A tryptophan in a loop, just ahead of a helix, was the most distinctive residue of the site addressed by this antibody Fv. The target was a polymerase nucleotidyl transferase domain-containing protein from the Terrabacteria group.

Target sequence: MIKGSIMKLKQLLFKKRKEILRIAAKHGAYNIRIFGSVARGEDNENSDIDFLIDYDLSKTSSWFPMGLIVELETLLKHKVDIATDDSLHEFIRDKILEEAIKL

Starting design: VH: QVQLQQSGPRLVRPSQTLSLTCAISGDSISSRYISWSWIRQSPSRGLEWLGRTYPQYPSFNKYAVSVESRITVNPDTSRNQFTLQLNSVTPEDTALYYCARDELDYLTGSYFGYWGQGTLVTVSS VL: QSALTQPASVSGSPGQSITISCTGTSSDVGNASWVHWYQQHPDKAPKVLLYETSKRPSGVSSRFSGSKSGNTASLTISGLQAEDQADYHCQSAAKGLGWVFGGGTKLTVL

This is the structural model for those sequences.
Amino acid sequence: MIKGSIMKLKQLLFKKRKEILRIAAKHGAYNIRIFGSVARGEDNENSDIDFLIDYDLSKTSSWFPMGLIVELETLLKHKVDIATDDSLHEFIRDKILEEAIKL
Amino acid sequence: QVQLQQSGPRLVRPSQTLSLTCAISGDSISSRYISWSWIRQSPSRGLEWLGRTYPQYPSFNKYAVSVESRITVNPDTSRNQFTLQLNSVTPEDTALYYCARDELDYLTGSYFGYWGQGTLVTVSS
Amino acid sequence: QSALTQPASVSGSPGQSITISCTGTSSDVGNASWVHWYQQHPDKAPKVLLYETSKRPSGVSSRFSGSKSGNTASLTISGLQAEDQADYHCQSAAKGLGWVFGGGTKLTVL
């Protein structure tokens, strides 16, 4: 019998890792990491999923990052937020990079 | 249909703060696939994107490097509008200021499809 | 901000074809997969003319076409008409999701 109640989102993300990475690559994104409450194990069923990414501008469209977000939300059935290293506020950047978990 | 209506002063003194408002009708400022920008135009620099607010995805808020130390772009969801504040203006900030909706439609791409009417702001003593 | 270089002015006679260039660098036009073009008549806001390099929004004549190669994008207007007299601006992205515009090109129809 499955122990506990609801699988944590981190476990879901690693279970779907291959598909997440395939979607990201399709949109020009790579080095896919998670951060925030999911990375810290503090998530609940209503938590957003925070991804930290690198990207290749030559493979993105002008509507990047929305296409990536839409497909990930369809796959994961949770709200997705996407950040890049240089979009992080200077004050919190080091803490977020330290907690980030690479998929 | 979407309309962007600008308001704000047309004359600002050097060293003061330039404040402009863009009121949105026919759409919500919190629309998930939409970001909102300020763009200015001057004879010497042409069109110049200044900054954008992305209320649903704030990690993608951005200001142009040339003004990032002086600019704030704030959404106001209760009034369905967003504002530009540009501090410490000089005569080089004299320009025609536009607000614009950045179309982030999956099918049509992303471009500035809706523009406000423009506000000519003069920075002078 | 990196400037996209456009000719300051171009001219043509009715019925001719003209091309307006937009040249950037490997960090913008040469790196981005797209360029947009805007047409601006006097005292009016810019209006999108082409997006994603070559796509036309509804209502834009097929006389307008676009292409991109390396660090340069091109807008071609065939069958010039008096109404085409306007300013034309290109737009692309720089790394970090910022928008950059060209300096603008004034088209005069002789």

That tryptophan, W63, lay against the antibody's CDR-H3 loop. Binder residues are marked VH or VL, unmarked residues are the target's, and numbering is sequential along each chain. All structures and binding outcomes came from a model's predictions of each interface, not from measurement. Each trial modified the template, meaning the best design so far.

## Trial 1

VH Q56->Y + VH S59->N + VH Y106->L replaced a glutamine without steady contacts, a serine against A83 and a tyrosine against W63. The set was predicted to be damaging. No reliable pose emerged, though losing an aromatic partner for W63 may have contributed.

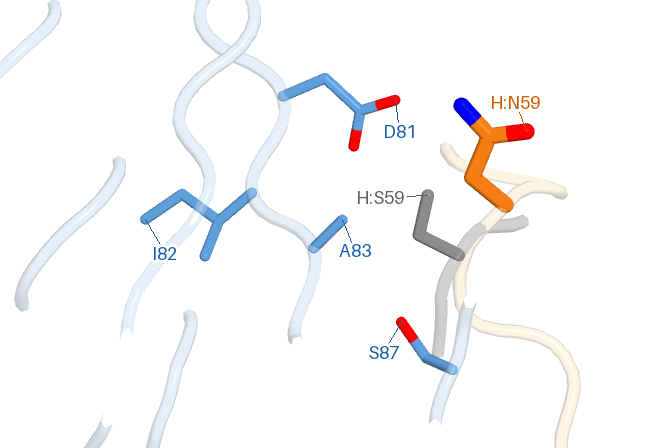
VH S59->N overlaid on the template's pose near D81, I82 and A83, with the old side chain gray, the new one orange and target residues blue. Here and below, any dashes link polar atoms that lie close in one sampled model; some don't hold up in repeat predictions, and the text doesn't count them.

## Trial 2

In VH S110->W + VL K95->S + VL W99->T, the main contact residue was VH S110, which hydrogen-bonded to S62 and touched W63. The lysine had no steady partner, and the tryptophan grazed S62. The changes were predicted to be tolerated, without gain, so the template stayed. An uncertain pose left this unexplained.

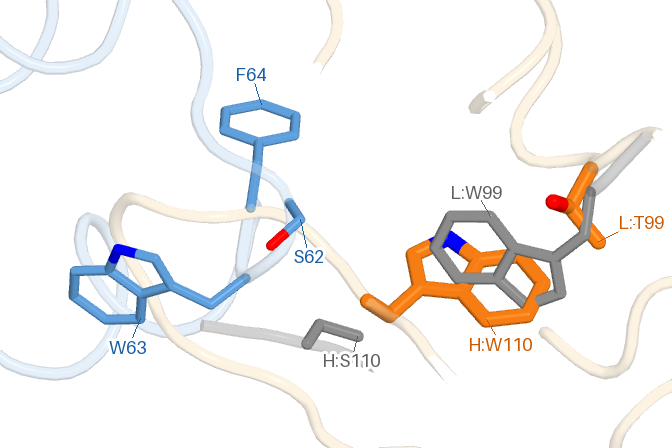
VH S110->W and VL W99->T on the template's pose, beside S62, W63 and F64.

## Trial 3

VH Y57->M + VH Y106->W + VH G109->L altered tyrosines lying against M66, I69 and D81 and against W63, respectively, plus a glycine brushing S62 and W63. The predicted effect was damaging. The variant could not be placed reliably, but flexible methionine may cover the helix less well than a flat ring.

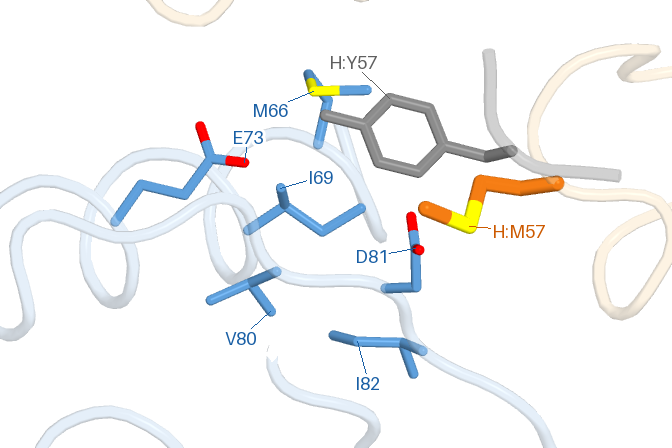
VH Y57->M beside M66, I69, E73 and D81.

## Trial 4

VH Y33->M + VH F60->M + VL W34->T removed rings that rested, in turn, on M66 and V70, on P65 and I82, and on S61 and S62. This was predicted to be damaging, and the pose was uncertain. Losing so much aromatic surface was a plausible cause.

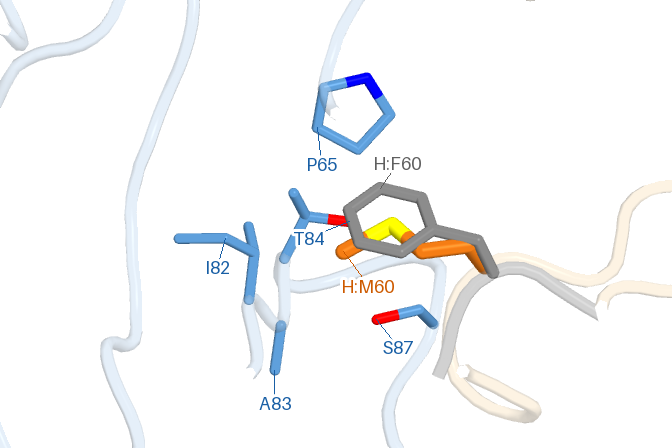
VH F60->M near P65, I82 and A83.

## Trial 5

VL H36->I + VL G96->S changed a framework histidine that skimmed S62 and a CDR-L3 glycine without steady contacts. Modelling rated the pair damaging and gave no dependable pose. Such sparse contacts did not explain the result.

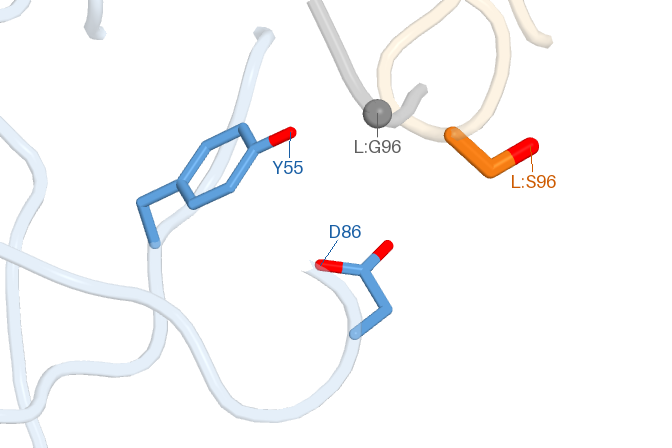
VL G96->S on the template's pose, near Y55 and D86.

## Trial 6

VH S110->A + VL S33->I replaced serines that hydrogen-bonded to S62 and the T60 backbone, respectively. The combination was predicted to be damaging, with no clear pose. Since VH S110 had been replaced without cost in trial 2, crowding by the branched isoleucine was one possibility.

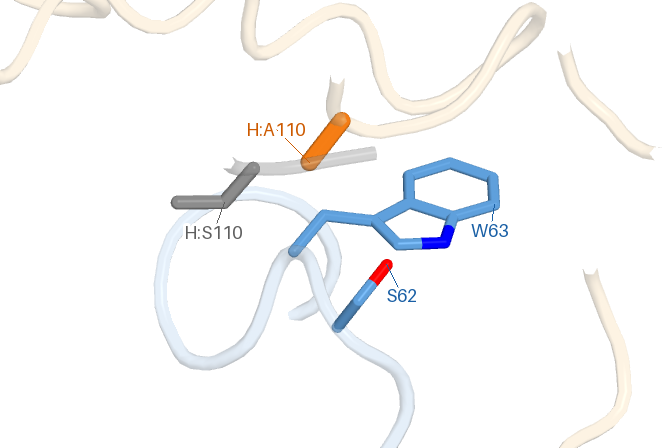
VH S110->A beside S62 and W63.

## Trial 7

VH Y33->L + VL E52->A exchanged a ring against M66 and V70 and a glutamate hydrogen-bonded to S62. Predicted to be tolerated but no better, the pair was not kept. Leucine retained M66, alanine had no steady partner, and the pose shifted. New contacts, including VH R52 with the S62 backbone and VL W99 with W63, may have offset losses such as the bond from the VH S110 backbone to S62.

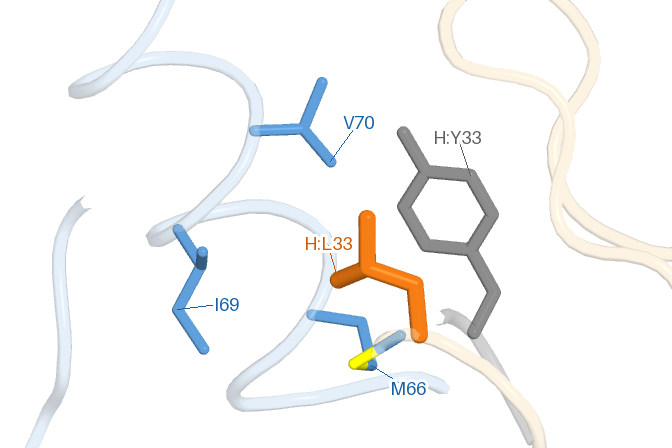
VH Y33->L beside M66, I69 and V70.

## Trial 8

Among the residues changed by VH Q56->N + VH L104->R + VL L97->G, only VH L104 had a steady partner, W63. The result was predicted to be damaging. The pose was unresolved, but a long, charged arginine might suit this spot beside the indole less than a compact nonpolar residue.

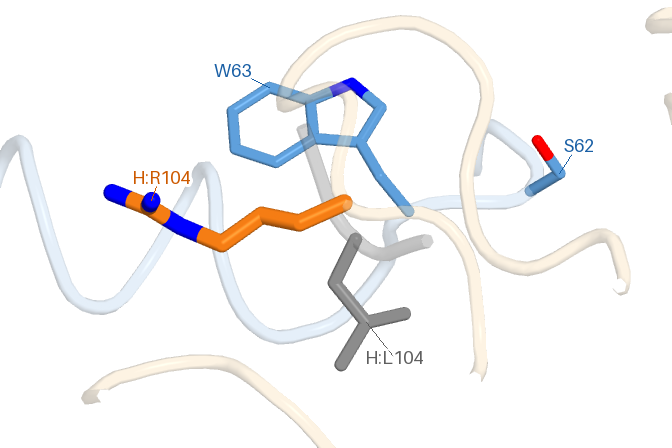
VH L104->R on the template's pose, next to S62 and W63.

## Trial 9

VH F60->V + VH D105->F + VL W34->N altered the phenylalanine on P65 and I82, an aspartate grazing W63, and the tryptophan on S61 and S62. The prediction was damaging, without a trustworthy pose. As in trial 4, smaller side chains may have left ring-covered surfaces bare.

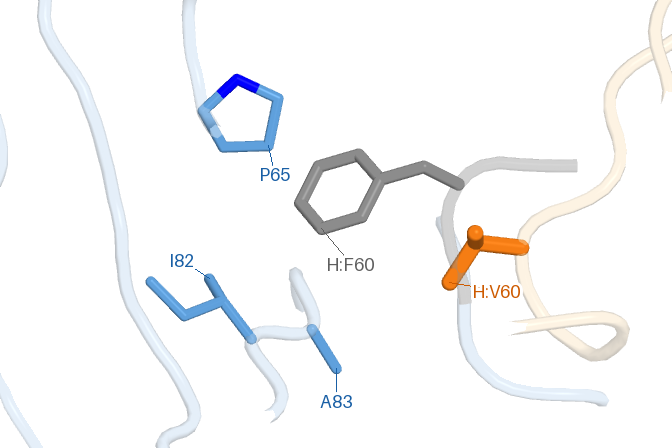
VH F60->V on the template's pose, near P65, I82 and A83.

## Trial 10

VH Y106->V + VL K95->I replaced a tyrosine against W63 and a lysine with no lasting contact. These changes were predicted to be damaging. No pose was well supported, though valine probably could not match the tyrosine's fit against the indole.

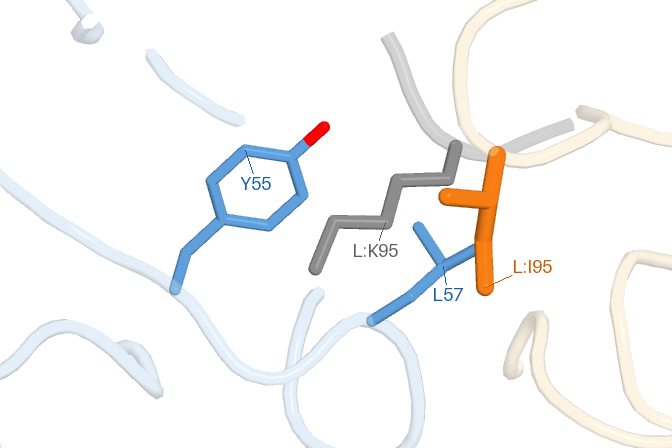
VL K95->I on the template's pose, near Y55 and L57.

## Trial 11

VH S110->R + VL N31->R changed the serine at S62 and W63 and a CDR-L1 asparagine lightly touching D56 and S58. The pair was predicted to be strongly advantageous, and the variant became the template.

VH R110 kept the backbone hydrogen bond to S62 and the contact with W63, and also reached M66. VL R31 only brushed D56, L57 and S58. In CDR-H2, VH Q56 and VH Y57 engaged K79, while VH S59 hydrogen-bonded to D81. A broader interface may explain the gain, which could not be assigned to either arginine.

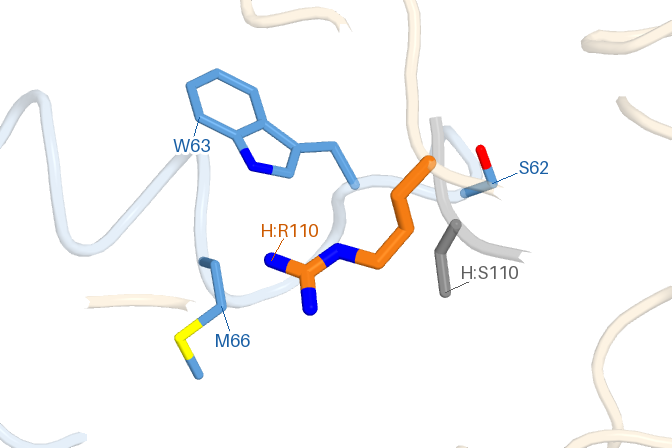
VH S110->R beside S62, W63 and M66.

## Trial 12

VH R32->Y + VL S33->H replaced an arginine salt-bridged to E73 and the serine bonded to the T60 backbone. Against the new template, this was predicted to be severely damaging. With no reliable pose, lost charge pairing and crowding by histidine both remained possible causes.

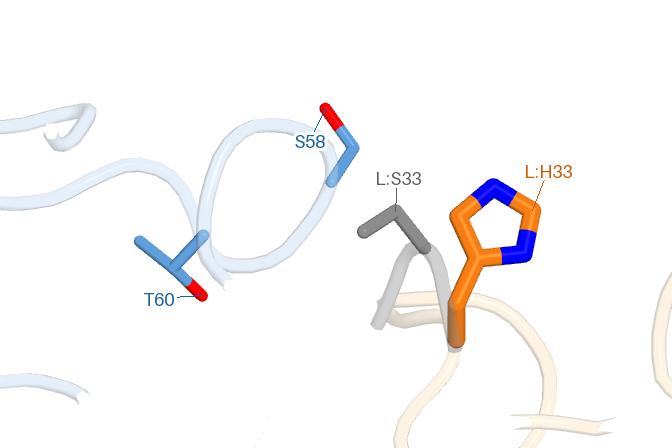
VL S33->H near S58 and T60.

## Trial 13

VL A32->R + VL W34->F + VL G96->P altered an alanine against L57, the tryptophan on S61 and S62, and a glycine whose backbone now hydrogen-bonded to Y55 and D86. The predicted effect was heavily damaging, and the pose was uncertain. Proline lacks an amide hydrogen and restricts the backbone. Taken with trial 5, this suggested that the loop might need glycine's flexibility.

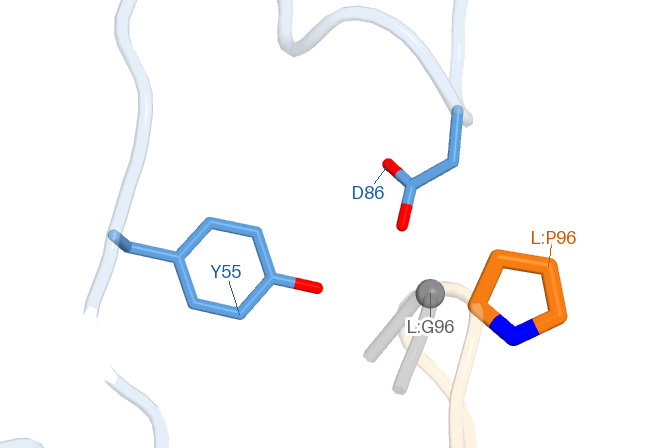
VL G96->P on the template's pose, beside Y55 and D86.

## Trial 14

VH F60->Y + VH Y106->G + VL W34->F changed the ring now among P65, M66, I69 and I82, the tyrosine on W63, and the tryptophan on S61 and S62. Together they were predicted to be damaging.

VH Y60 gained a hydrogen bond to the I82 backbone but lost I69, VL F34 kept the same partners, and VH G106 scarcely reached W63. Although VH Y33 picked up W63, the new contacts apparently did not make up for the reduced packing.

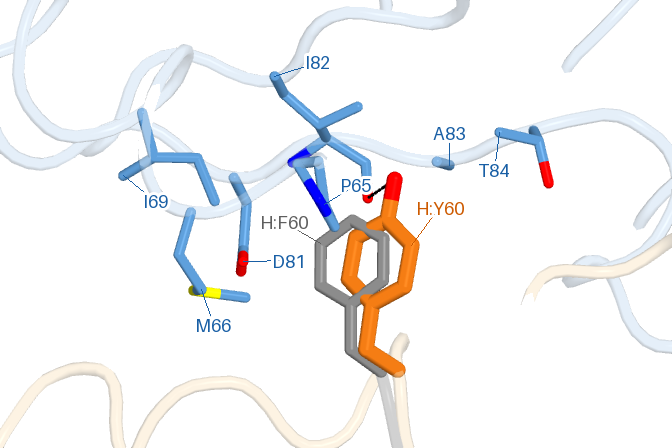
VH F60->Y among P65, M66, I69 and I82.

## Trial 15

VL S33->P + VL L97->G replaced the serine bonded to T60 and a leucine that now rested on Y55, F64 and P65. Modelling found the pair highly damaging, with no settled pose. Glycine may have uncovered that hydrophobic patch, and proline may have distorted CDR-L1.

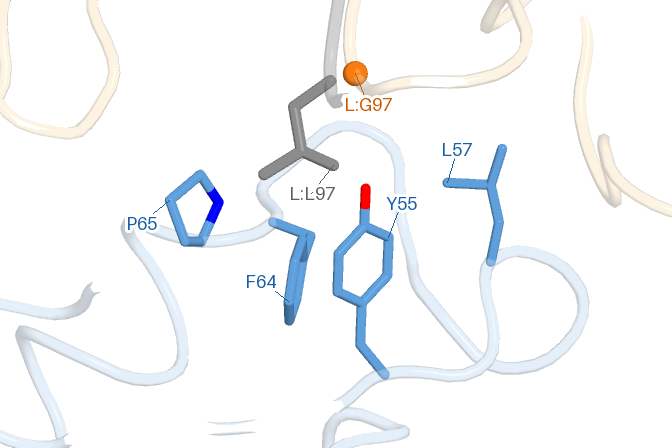
VL L97->G near Y55, L57, F64 and P65.

## Trial 16

VH Y106->L + VL K95->L exchanged the tyrosine on W63 and a lysine skimming Y55, L57 and D86. This was predicted to be severely damaging. VH L106 still met W63 and VL L95 lay against L57, but VH F60 lost I69 and VL L97 lost P65. Other contacts formed, so these shifts did not readily explain so large a drop.

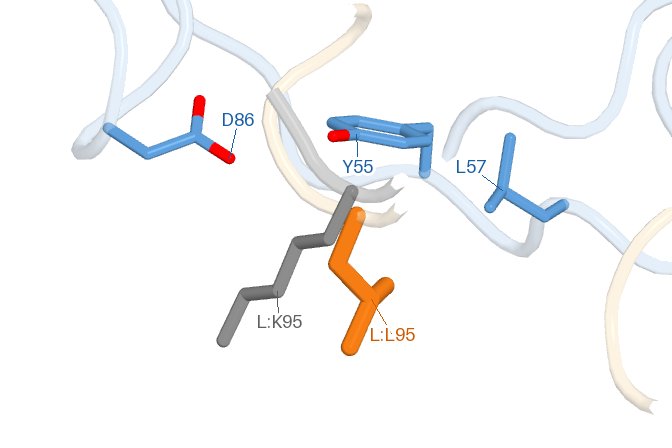
VL K95->L near Y55, L57 and D86.

## Trial 17

VH L104->P + VH R110->S + VL S33->A changed the leucine on W63, the arginine spanning S62, W63 and M66, and the serine bonded to T60. The set was predicted to be advantageous and was kept.

VH P104 and VH S110 both touched W63, and the backbone bond to S62 survived. VL A33 rested on S58 in place of the T60 bond. VH L107 gained E71 and VL E52 gained S61, while VL L97 lost P65. Proline may have stiffened CDR-H3, and alanine may have fitted where isoleucine, histidine and proline did not, but no change was tested alone.

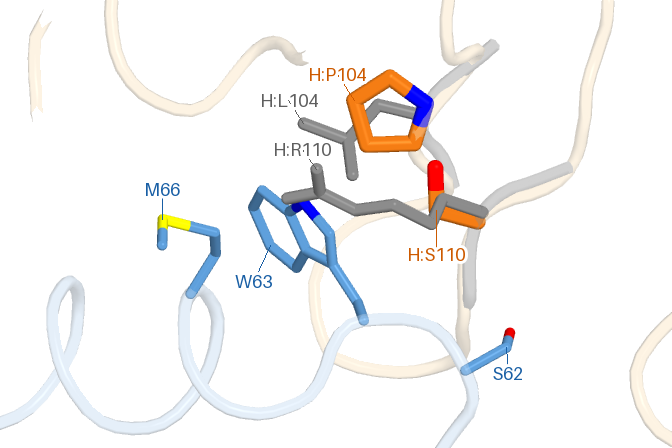
VH R110->S and VH L104->P beside S62, W63 and M66.

## The resulting design

The trial 17 variant was the best overall, with far better predicted binding than the start. Its net changes were VH L104->P + VL N31->R + VL S33->A.

Final design: VH: QVQLQQSGPRLVRPSQTLSLTCAISGDSISSRYISWSWIRQSPSRGLEWLGRTYPQYPSFNKYAVSVESRITVNPDTSRNQFTLQLNSVTPEDTALYYCARDEPDYLTGSYFGYWGQGTLVTVSS VL: QSALTQPASVSGSPGQSITISCTGTSSDVGRAAWVHWYQQHPDKAPKVLLYETSKRPSGVSSRFSGSKSGNTASLTISGLQAEDQADYHCQSAAKGLGWVFGGGTKLTVL

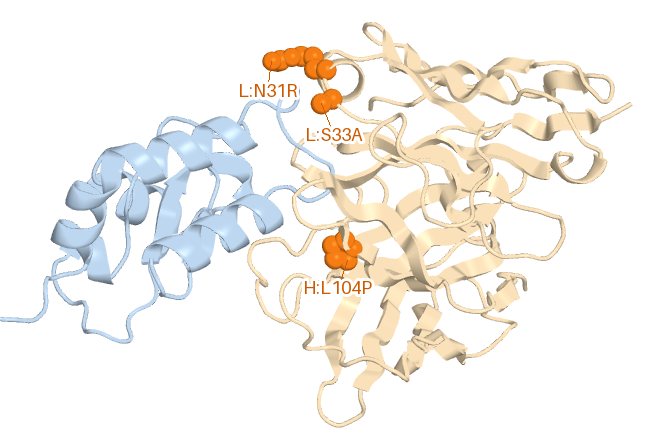
The final complex, with the target pale blue, the binder pale orange and side chains differing from the start as orange spheres.

## What the target wanted

Because changes came in groups, preferences at single positions are inferences. Around W63, the predictions favored tyrosine at VH 106 and a compact nonpolar residue at VH 104. Either serine or arginine at VH 110 supplied a backbone hydrogen bond to S62. Along the helix and neighbouring strand, they favored the rings of VH Y57 and VH F60, with VH R32 pairing with E73. On the light chain, they favored VL W34 over S61 and S62, hydrophobic VL L97 against Y55 and F64, glycine at VL 96 and a small residue at VL 33. VL R31, whose backbone finally bonded to S58, was present in both improved designs.

The predictions argued against replacing those aromatic residues, even with other rings, removing the positive charge facing E73, putting arginine at VH 104, or introducing bulk or proline at VL 33 and VL 96.